The target is a DUF503-containing protein from Thermodesulfobacteriota: MFVGVSQILMRLPENHSLKGKRRVIHQIVDRVKNRFNVSIAEVGAHDRWQTIQLGLCKVGLNENKVQAEINKVVDFINDMNLTEIIDAEIEIISFSTRTTVYEKLSPCL

The starting binder is a nanobody (VHH) of 114 residues: QVQLVESGGGLVQAEGSLRLSCLVSGDIFSDLSAGWYRQAPGKQREFVARITLSGSIKYADSVRGRFTISKDNSKKTLYLQMGSLQPEDTAVYYCRLGWGSRYWGQGTQVTVSS

In silico complex, binder last:
Amino acid sequence: MFVGVSQILMRLPENHSLKGKRRVIHQIVDRVKNRFNVSIAEVGAHDRWQTIQLGLCKVGLNENKVQAEINKVVDFINDMNLTEIIDAEIEIISFSTRTTVYEKLSPCL
Amino acid sequence: QVQLVESGGGLVQAEGSLRLSCLVSGDIFSDLSAGWYRQAPGKQREFVARITLSGSIKYADSVRGRFTISKDNSKKTLYLQMGSLQPEDTAVYYCRLGWGSRYWGQGTQVTVSS
């Protein structure tokens, strides 16, 4: 089992209010949630009018498929042309096989 | 497991052309967007060009109109056609798959002499 986690750092250089920034964030988050099965939220830069930091995650069985899905989300955000993506860090976290867990259960499971 | 190998760098005179190639080992190539970055001595690595799975293309302003990115999924190869080269284009050029730090090439040197 794999969990993909990403932090996406973006600029919004023409924005001059916190309210304008929140409107852009809601538009991005809503469109991502409508298209992709991921968890996504603002995770930093709350006091900055011209910086957006989003976090997103995805769970899956295949490491490469989790990587590909996260990249599709970042590309989708980039193609909106609402923000300038500075960078997107991606970490894939692996978990142990389920066989070890089942070996600790009674034989009748 | 996934390896990215750049080639096609070298020494070229100003106003010259080069074509960079990035050969990718692995089927993930067709599942990720791809791009080129460069790093000049003493400078931070900078974005050059990117192509998405949908075919959307973005260039850095400094290379727009001179460089062309393309992708051949059957050959698992990313290309950068560089035209009208100037000494300021001198850098190590890196290919990258997707976003983040996971899939980077080792780089190929491009040197543009006056």

The site combines a helical face of the target, running from E63 to D79, with a neighboring strand from I85 to I92. The nanobody's CDR1 and CDR2 loops lie against the helical face, while CDR3 reaches across to the strand. Residues are numbered sequentially along each chain, with no antibody numbering scheme. All structures and binding outcomes described here are computed predictions, and none has been measured.

The first trial applies D31F+R50L+W99L to the starting design, one substitution in each CDR, and predicted binding is much weaker. In the starting binder, W99 lies between helix and strand, against target N71, V74, N78, I85 and A88, and donates a hydrogen bond to target D75. Leucine is smaller and has no side-chain donor. Binder D31 only grazes the target and R50 has no steady partner, so losing the indole is a plausible cause, although the variant cannot be placed reliably and the three effects cannot be separated. The starting design remains the current lead.

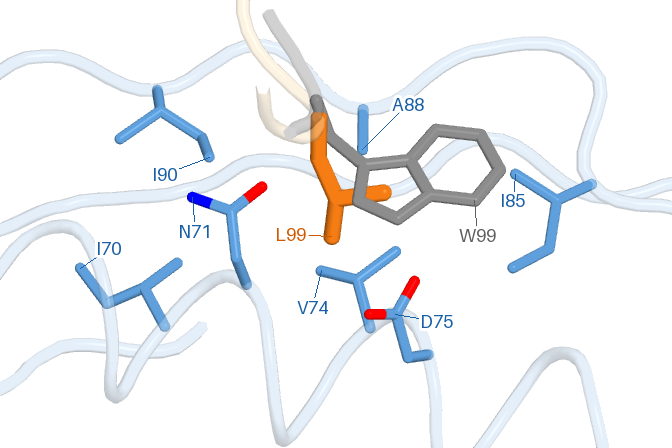
W99L is overlaid on the earlier pose near target V74, D75 and I85, with the old side chain gray, the new one orange and target residues blue. The close-ups each come from a single predicted structure, whose polar contacts are dashed; the description keeps to bonds found in a majority of the models.

With L53P in CDR2, the modelled interaction gets stronger. The leucine rests against target K72, whereas the proline only brushes target D75, so the contacts do not explain the gain. Proline restricts the backbone and may help the loop hold a suitable shape. L53P joins the current lead.

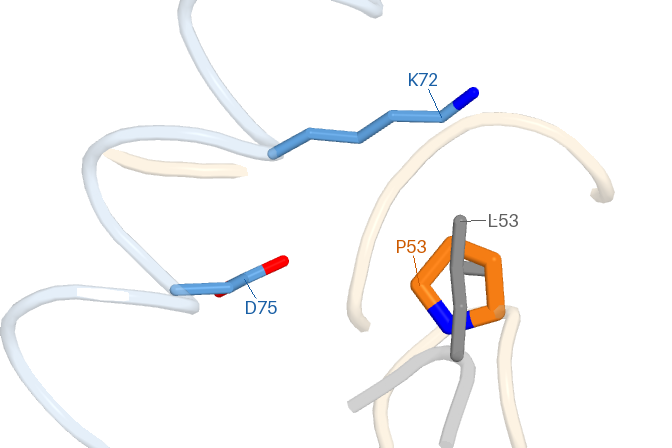
L53P is shown beside target K72 and D75.

The combination D31S+L32I+W99L is strongly disfavored by the calculation. In the current lead, CDR1 residue L32 sits against target A68 and N71, and its neighbor D31 just reaches A68. Isoleucine branches closer to the backbone and might fit differently, but no dependable pose emerges to show this. The substitution shared with the first trial is W99L, which adds to the suspicion that the large ring matters.

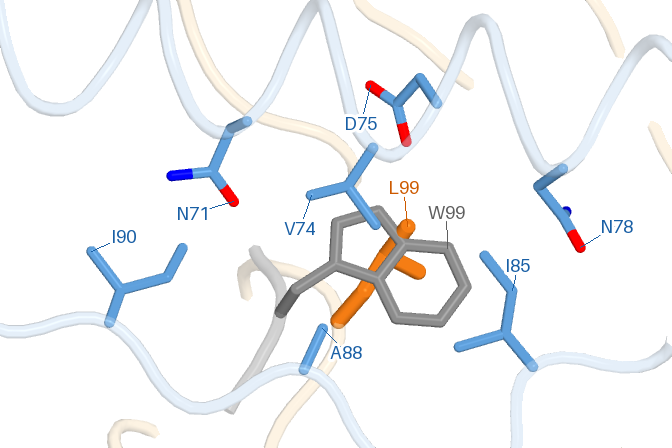
W99L is superimposed on the earlier pose among target N71, V74, D75, I85 and A88.

R50Y, a single substitution in CDR2, makes predicted binding much weaker. The arginine makes only glancing contact with target D75, yet with tyrosine the binder has no well-defined position on the target. So slight a contact hardly accounts for the result. One inference is that a positive charge is useful near this acidic part of the helix; another is that the rigid ring fits poorly.

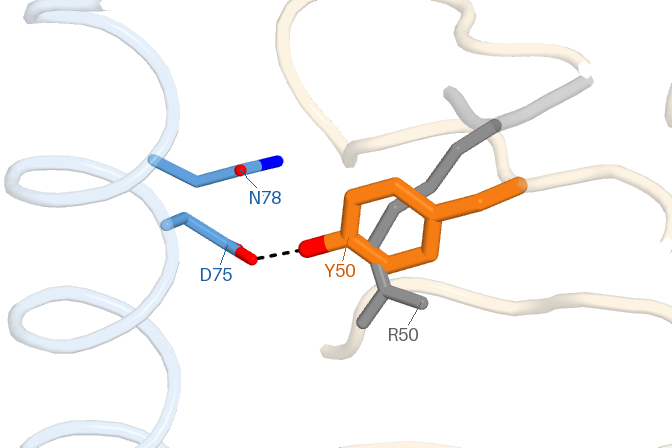
R50Y appears with target D75 and N78.

With L32V+W99L+G100K, the modelled interaction gets far weaker. Binder G100 in CDR3 normally hydrogen bonds to target A88, backbone to backbone, and its lack of a side chain probably eases that close approach. Lysine adds bulk there, while the other substitutions shrink side chains that lie against the helix. The variant has no trustworthy pose, and any of the three could contribute.

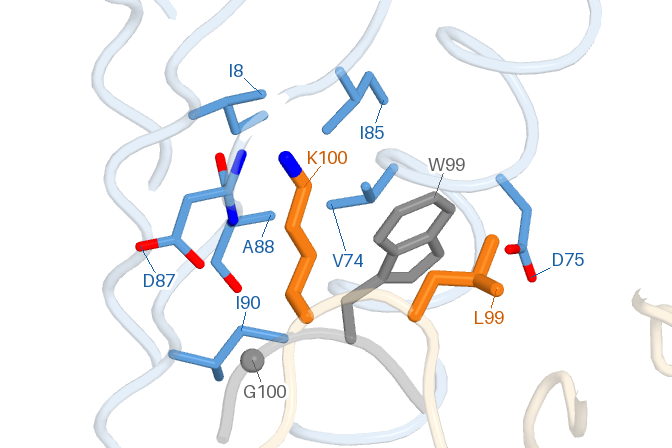
W99L and G100K are laid onto the earlier pose near target V74, D75, D87 and A88.

I28M in CDR1 leaves predicted binding about the same. Methionine leans on target N64 just as isoleucine does, which suggests that this contact accepts either a branched or a flexible nonpolar chain. The current lead keeps I28.

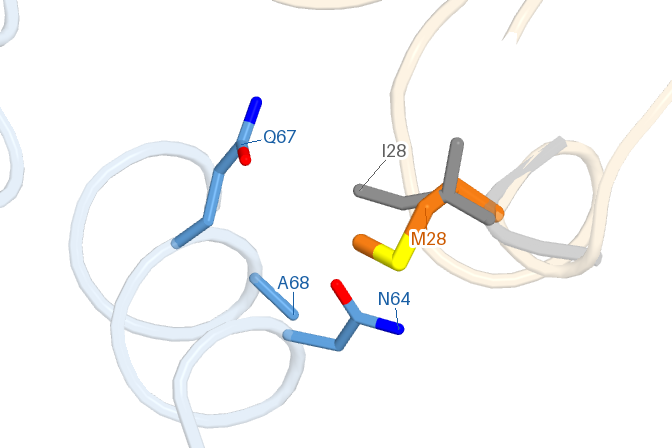
I28M is drawn with target N64, Q67 and A68.

The CDR3 substitution S101R is neither favored nor disfavored by the calculation. Serine hydrogen bonds to target E89, whereas arginine only skims target D87 and E89. Opposite charges can be close without forming a salt bridge, and here a loose attraction may merely offset the lost bond. S101 stays.

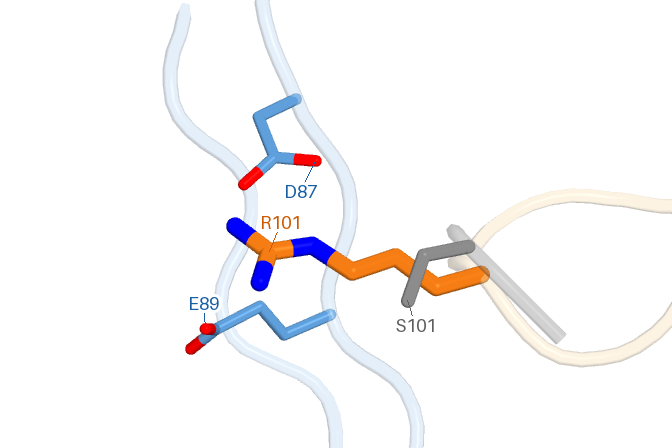
S101R is shown next to target D87 and E89.

At the next binder position, R102K leaves the modelled interaction essentially unchanged. Arginine lightly touches target E63, Q67 and I92 in this lead, and lysine is similarly loose against E63 and Q67. Both are long and positively charged, which probably explains the tolerance. R102 is retained.

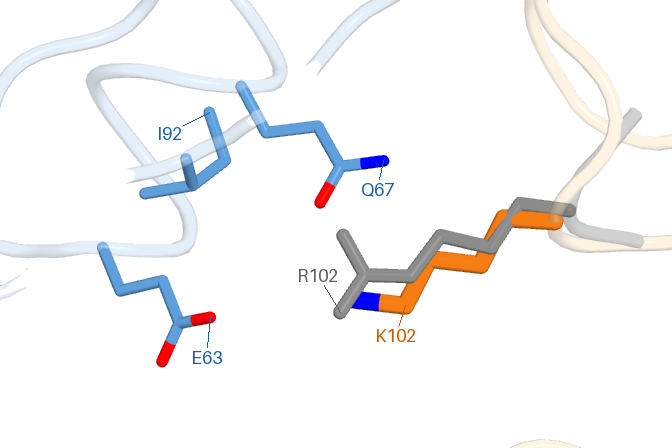
R102K appears alongside target E63, Q67 and I92.

T52Y in CDR2 makes predicted binding stronger. Threonine rests on target D75; tyrosine keeps that contact and extends to target N78, adding packing and a hydrogen bond. Its neighbors adjust too: binder S33 gains a backbone hydrogen bond to target D75, binder S54 replaces S56 as the partner of target D79, and binder W99 meets target D87. Binder K58, however, loses its bonds to target N78 and N81. The benefit may come from this whole rearrangement as much as from the ring. The current lead now carries T52Y+L53P.

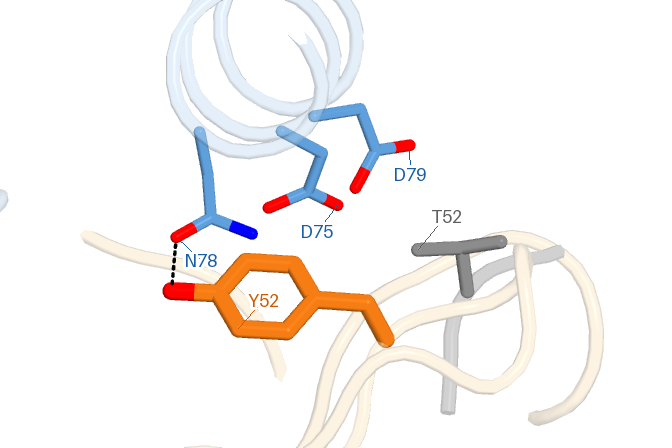
T52Y is shown against target D75, N78 and D79.

The calculation strongly disfavors Y52F+S54D+G100H. Phenylalanine lacks the hydroxyl and no longer engages target N78. Aspartate at binder position 54 loses the bond to target D79, which it probably repels. Histidine lies against target E89 and I90 in place of glycine's backbone bond to A88. The binder shifts, and its R96 loses a salt bridge to target D87. Contacts appear elsewhere, but evidently do not compensate.

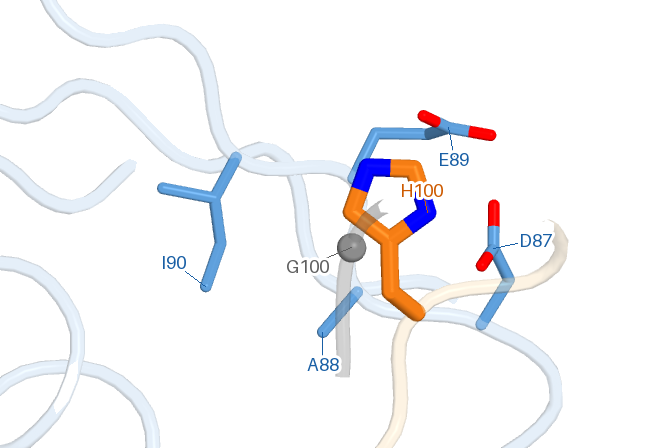
G100H is drawn beside target D87, A88, E89 and I90.

For Y52H+P53N+S56P, all in CDR2, predicted binding is much weaker. Locally the changes look modest: histidine touches target D75 and hydrogen bonds to D79, the new proline also meets D79, and asparagine finds no lasting partner. The binder moves, however, breaking the links from its S33, S54 and R96 to target D75, D79 and D87, respectively. Relocating a proline may reshape the loop enough to disturb distant contacts, though this trial does not isolate that effect.

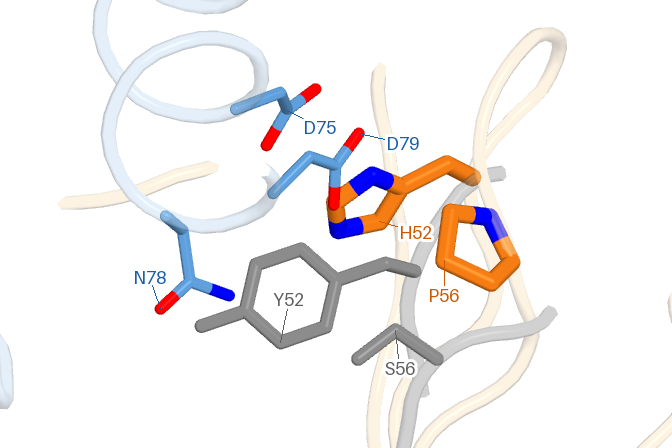
Y52H and S56P appear with target D75, N78 and D79.

L32Y+Y52T+R102N makes the modelled interaction far weaker. The new CDR1 tyrosine spreads over target Q67, A68 and N71 and bonds to the A68 backbone, but the other positions give up contacts. Threonine reverses the earlier gain at binder position 52. Binder R102, which in this lead forms a salt bridge with target E63 and a hydrogen bond with N64, becomes a short, neutral residue that scarcely reaches target Q67. Extra contact at one position need not improve the whole interface.

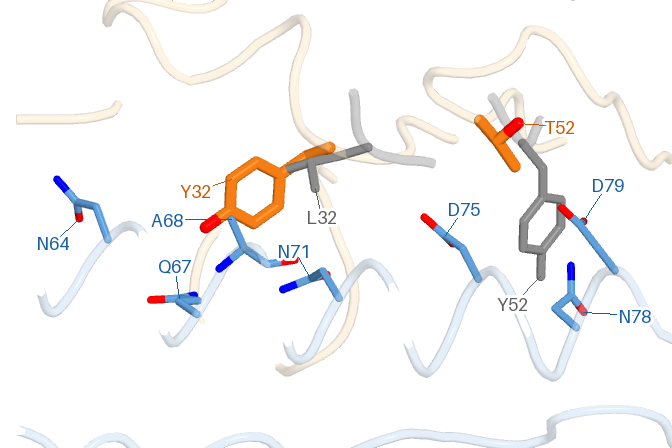
L32Y and Y52T are shown with target Q67, A68, N71, D75 and N78.

L32N+Y52L+G100L is heavily disfavored by the calculation. It puts a polar group where binder L32 meets target N71, removes the hydroxyl near target N78, and adds a bulky side chain where the binder backbone pairs with target A88. Crowding at the strand is a reasonable guess, but without a reliable pose the cause stays open.

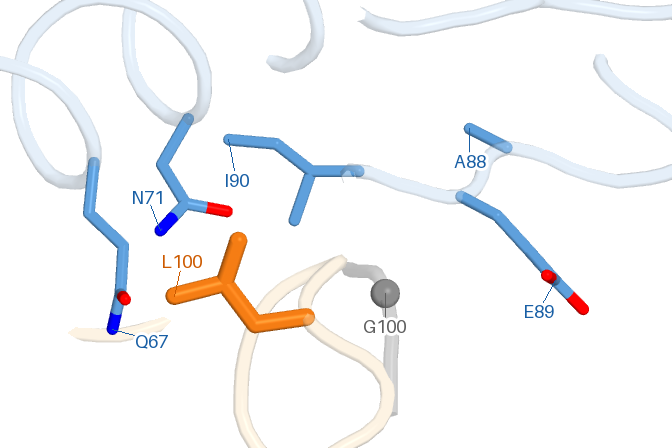
G100L is drawn among target Q67, N71, A88, E89 and I90.

With Y52W alone, predicted binding is weaker. Tryptophan still covers target D75 and N78, but its hydrogen bond goes to D75 instead of N78. Binder K58 even gains a salt bridge to target E84, so the contacts offer no clear explanation. The larger ring may be harder to accommodate on this polar surface, and the current lead keeps Y52.

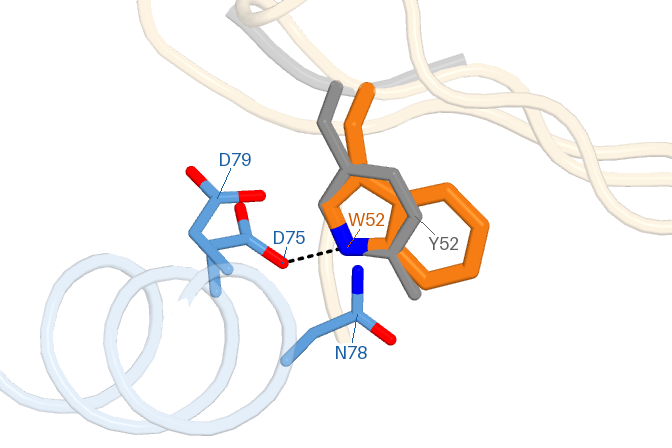
Y52W appears beside target D75, N78 and D79.

After S33T+G98R+G100S, the modelled interaction gets much weaker. Binder S33 hydrogen bonds to target D75 through both backbone and side chain, while the CDR3 glycines sit near target N71 and A88. Each substitution adds volume close to the target, so steric interference is possible, although the variant's placement is too uncertain to confirm it.

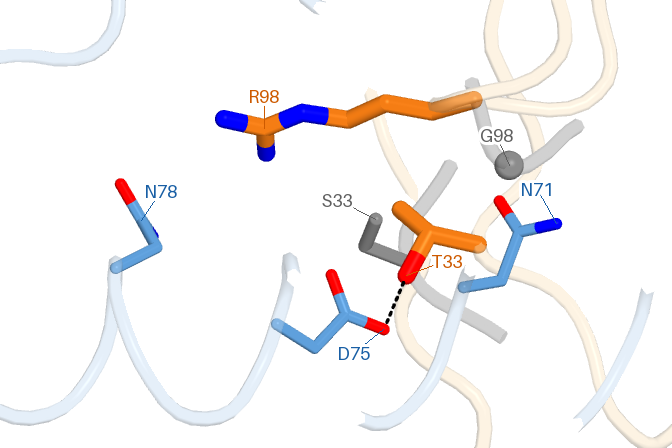
S33T and G98R are shown with target N71, D75 and N78.

Y52E+R96E+W99S gives far weaker predicted binding. The glutamates replace binder residues that contact target D75 and D87, setting like charges together and removing the R96 salt bridge. Serine, meanwhile, cannot fill the space the indole occupies between helix and strand. No convincing pose results, and both repulsion and lost packing are likely contributors.

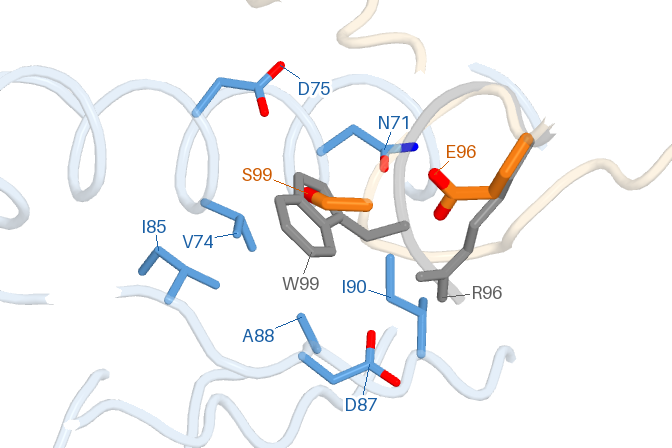
W99S and R96E are overlaid on the earlier pose near target V74, D75, I85 and D87.

Y52M+P53T+G98S is favored by the calculation. Methionine keeps the packing against target D75 but gives up N78. Threonine lies against target K72 and hydrogen bonds to D75 through backbone and side chain. In CDR3, serine bonds to target Q67 and N71, where glycine hardly made contact. Binder I28 and L32 gain packing on the helix, while binder W99 lets go of target N71 and binder S33 loses its backbone bond to target D75. Small hydroxyl side chains seem well suited to this polar face, although no substitution can take sole credit. All three enter the current lead.

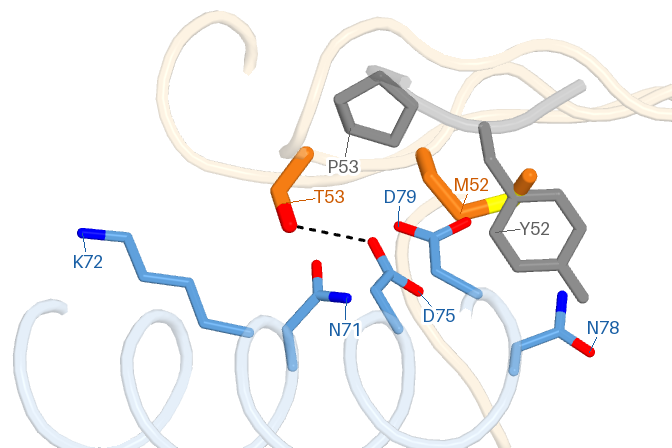
Y52M and P53T are drawn with target N71, K72, D75, N78 and D79.

M52Y returns tyrosine to this new background, and the modelled interaction gets weaker. The ring lies against target D75 and N78, but without its former hydrogen bond. Binder R50 loses a salt bridge to target D75, binder T53 leaves target K72, and binder K58 loses its bond to the backbone of target N78. Flexible methionine, which is retained, apparently suits these neighbors better. The preferred residue at a position can thus depend on what surrounds it.

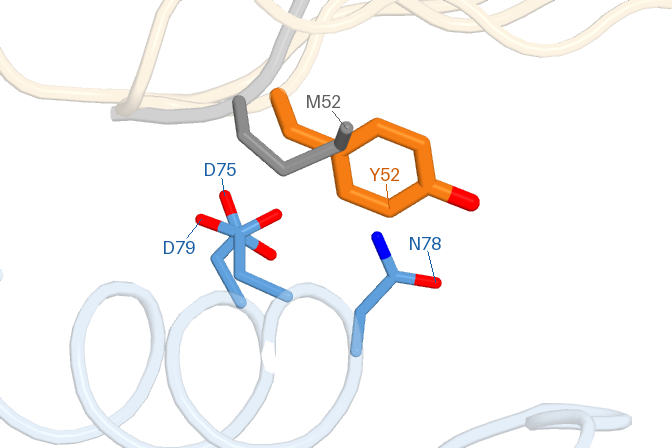
M52Y is shown next to target D75, N78 and D79.

The best design overall carries T52M+L53T+G98S relative to the start, with much stronger predicted binding and a confidently modelled interface: QVQLVESGGGLVQAEGSLRLSCLVSGDIFSDLSAGWYRQAPGKQREFVARIMTSGSIKYADSVRGRFTISKDNSKKTLYLQMGSLQPEDTAVYYCRLSWGSRYWGQGTQVTVSS

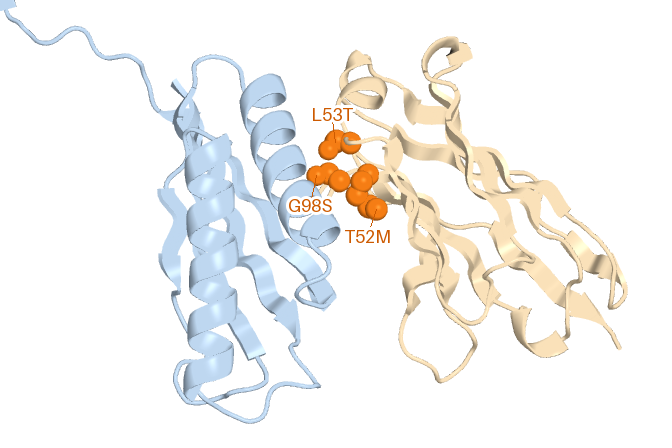
The whole final complex shows the target in pale blue, the binder in pale orange and the side chains that differ from the start as orange spheres.

Against this target, the predictions favor a CDR3 that spans helix and strand. Binder W99 supplies a large ring against target V74, N78, I85 and A88, with a hydrogen bond to D75. Binder G100 pairs with the strand's backbone, and positive side chains at binder positions 96 and 102 meet target D87 and E63. Every variant that replaces W99 or G100 is strongly disfavored, though each also carries other substitutions.

Along the helix, the calculation favors small hydrogen-bonding side chains: binder S33 and T53 at target D75, binder S54 and S56 at target D79, and binder S98 at target Q67 and N71. Binder R50 complements the charge of target D75, while nonpolar residues at binder positions 28, 32 and 52 provide packing, with methionine preferred to tyrosine at 52 alongside T53 and S98. I28M, S101R and R102K are tolerated without predicted gain. The predictions argue against tyrosine at binder position 50 and tryptophan at 52, and, less directly, against acidic residues facing target D75, D79 or D87, a smaller side chain at binder position 99, or any side chain at 100.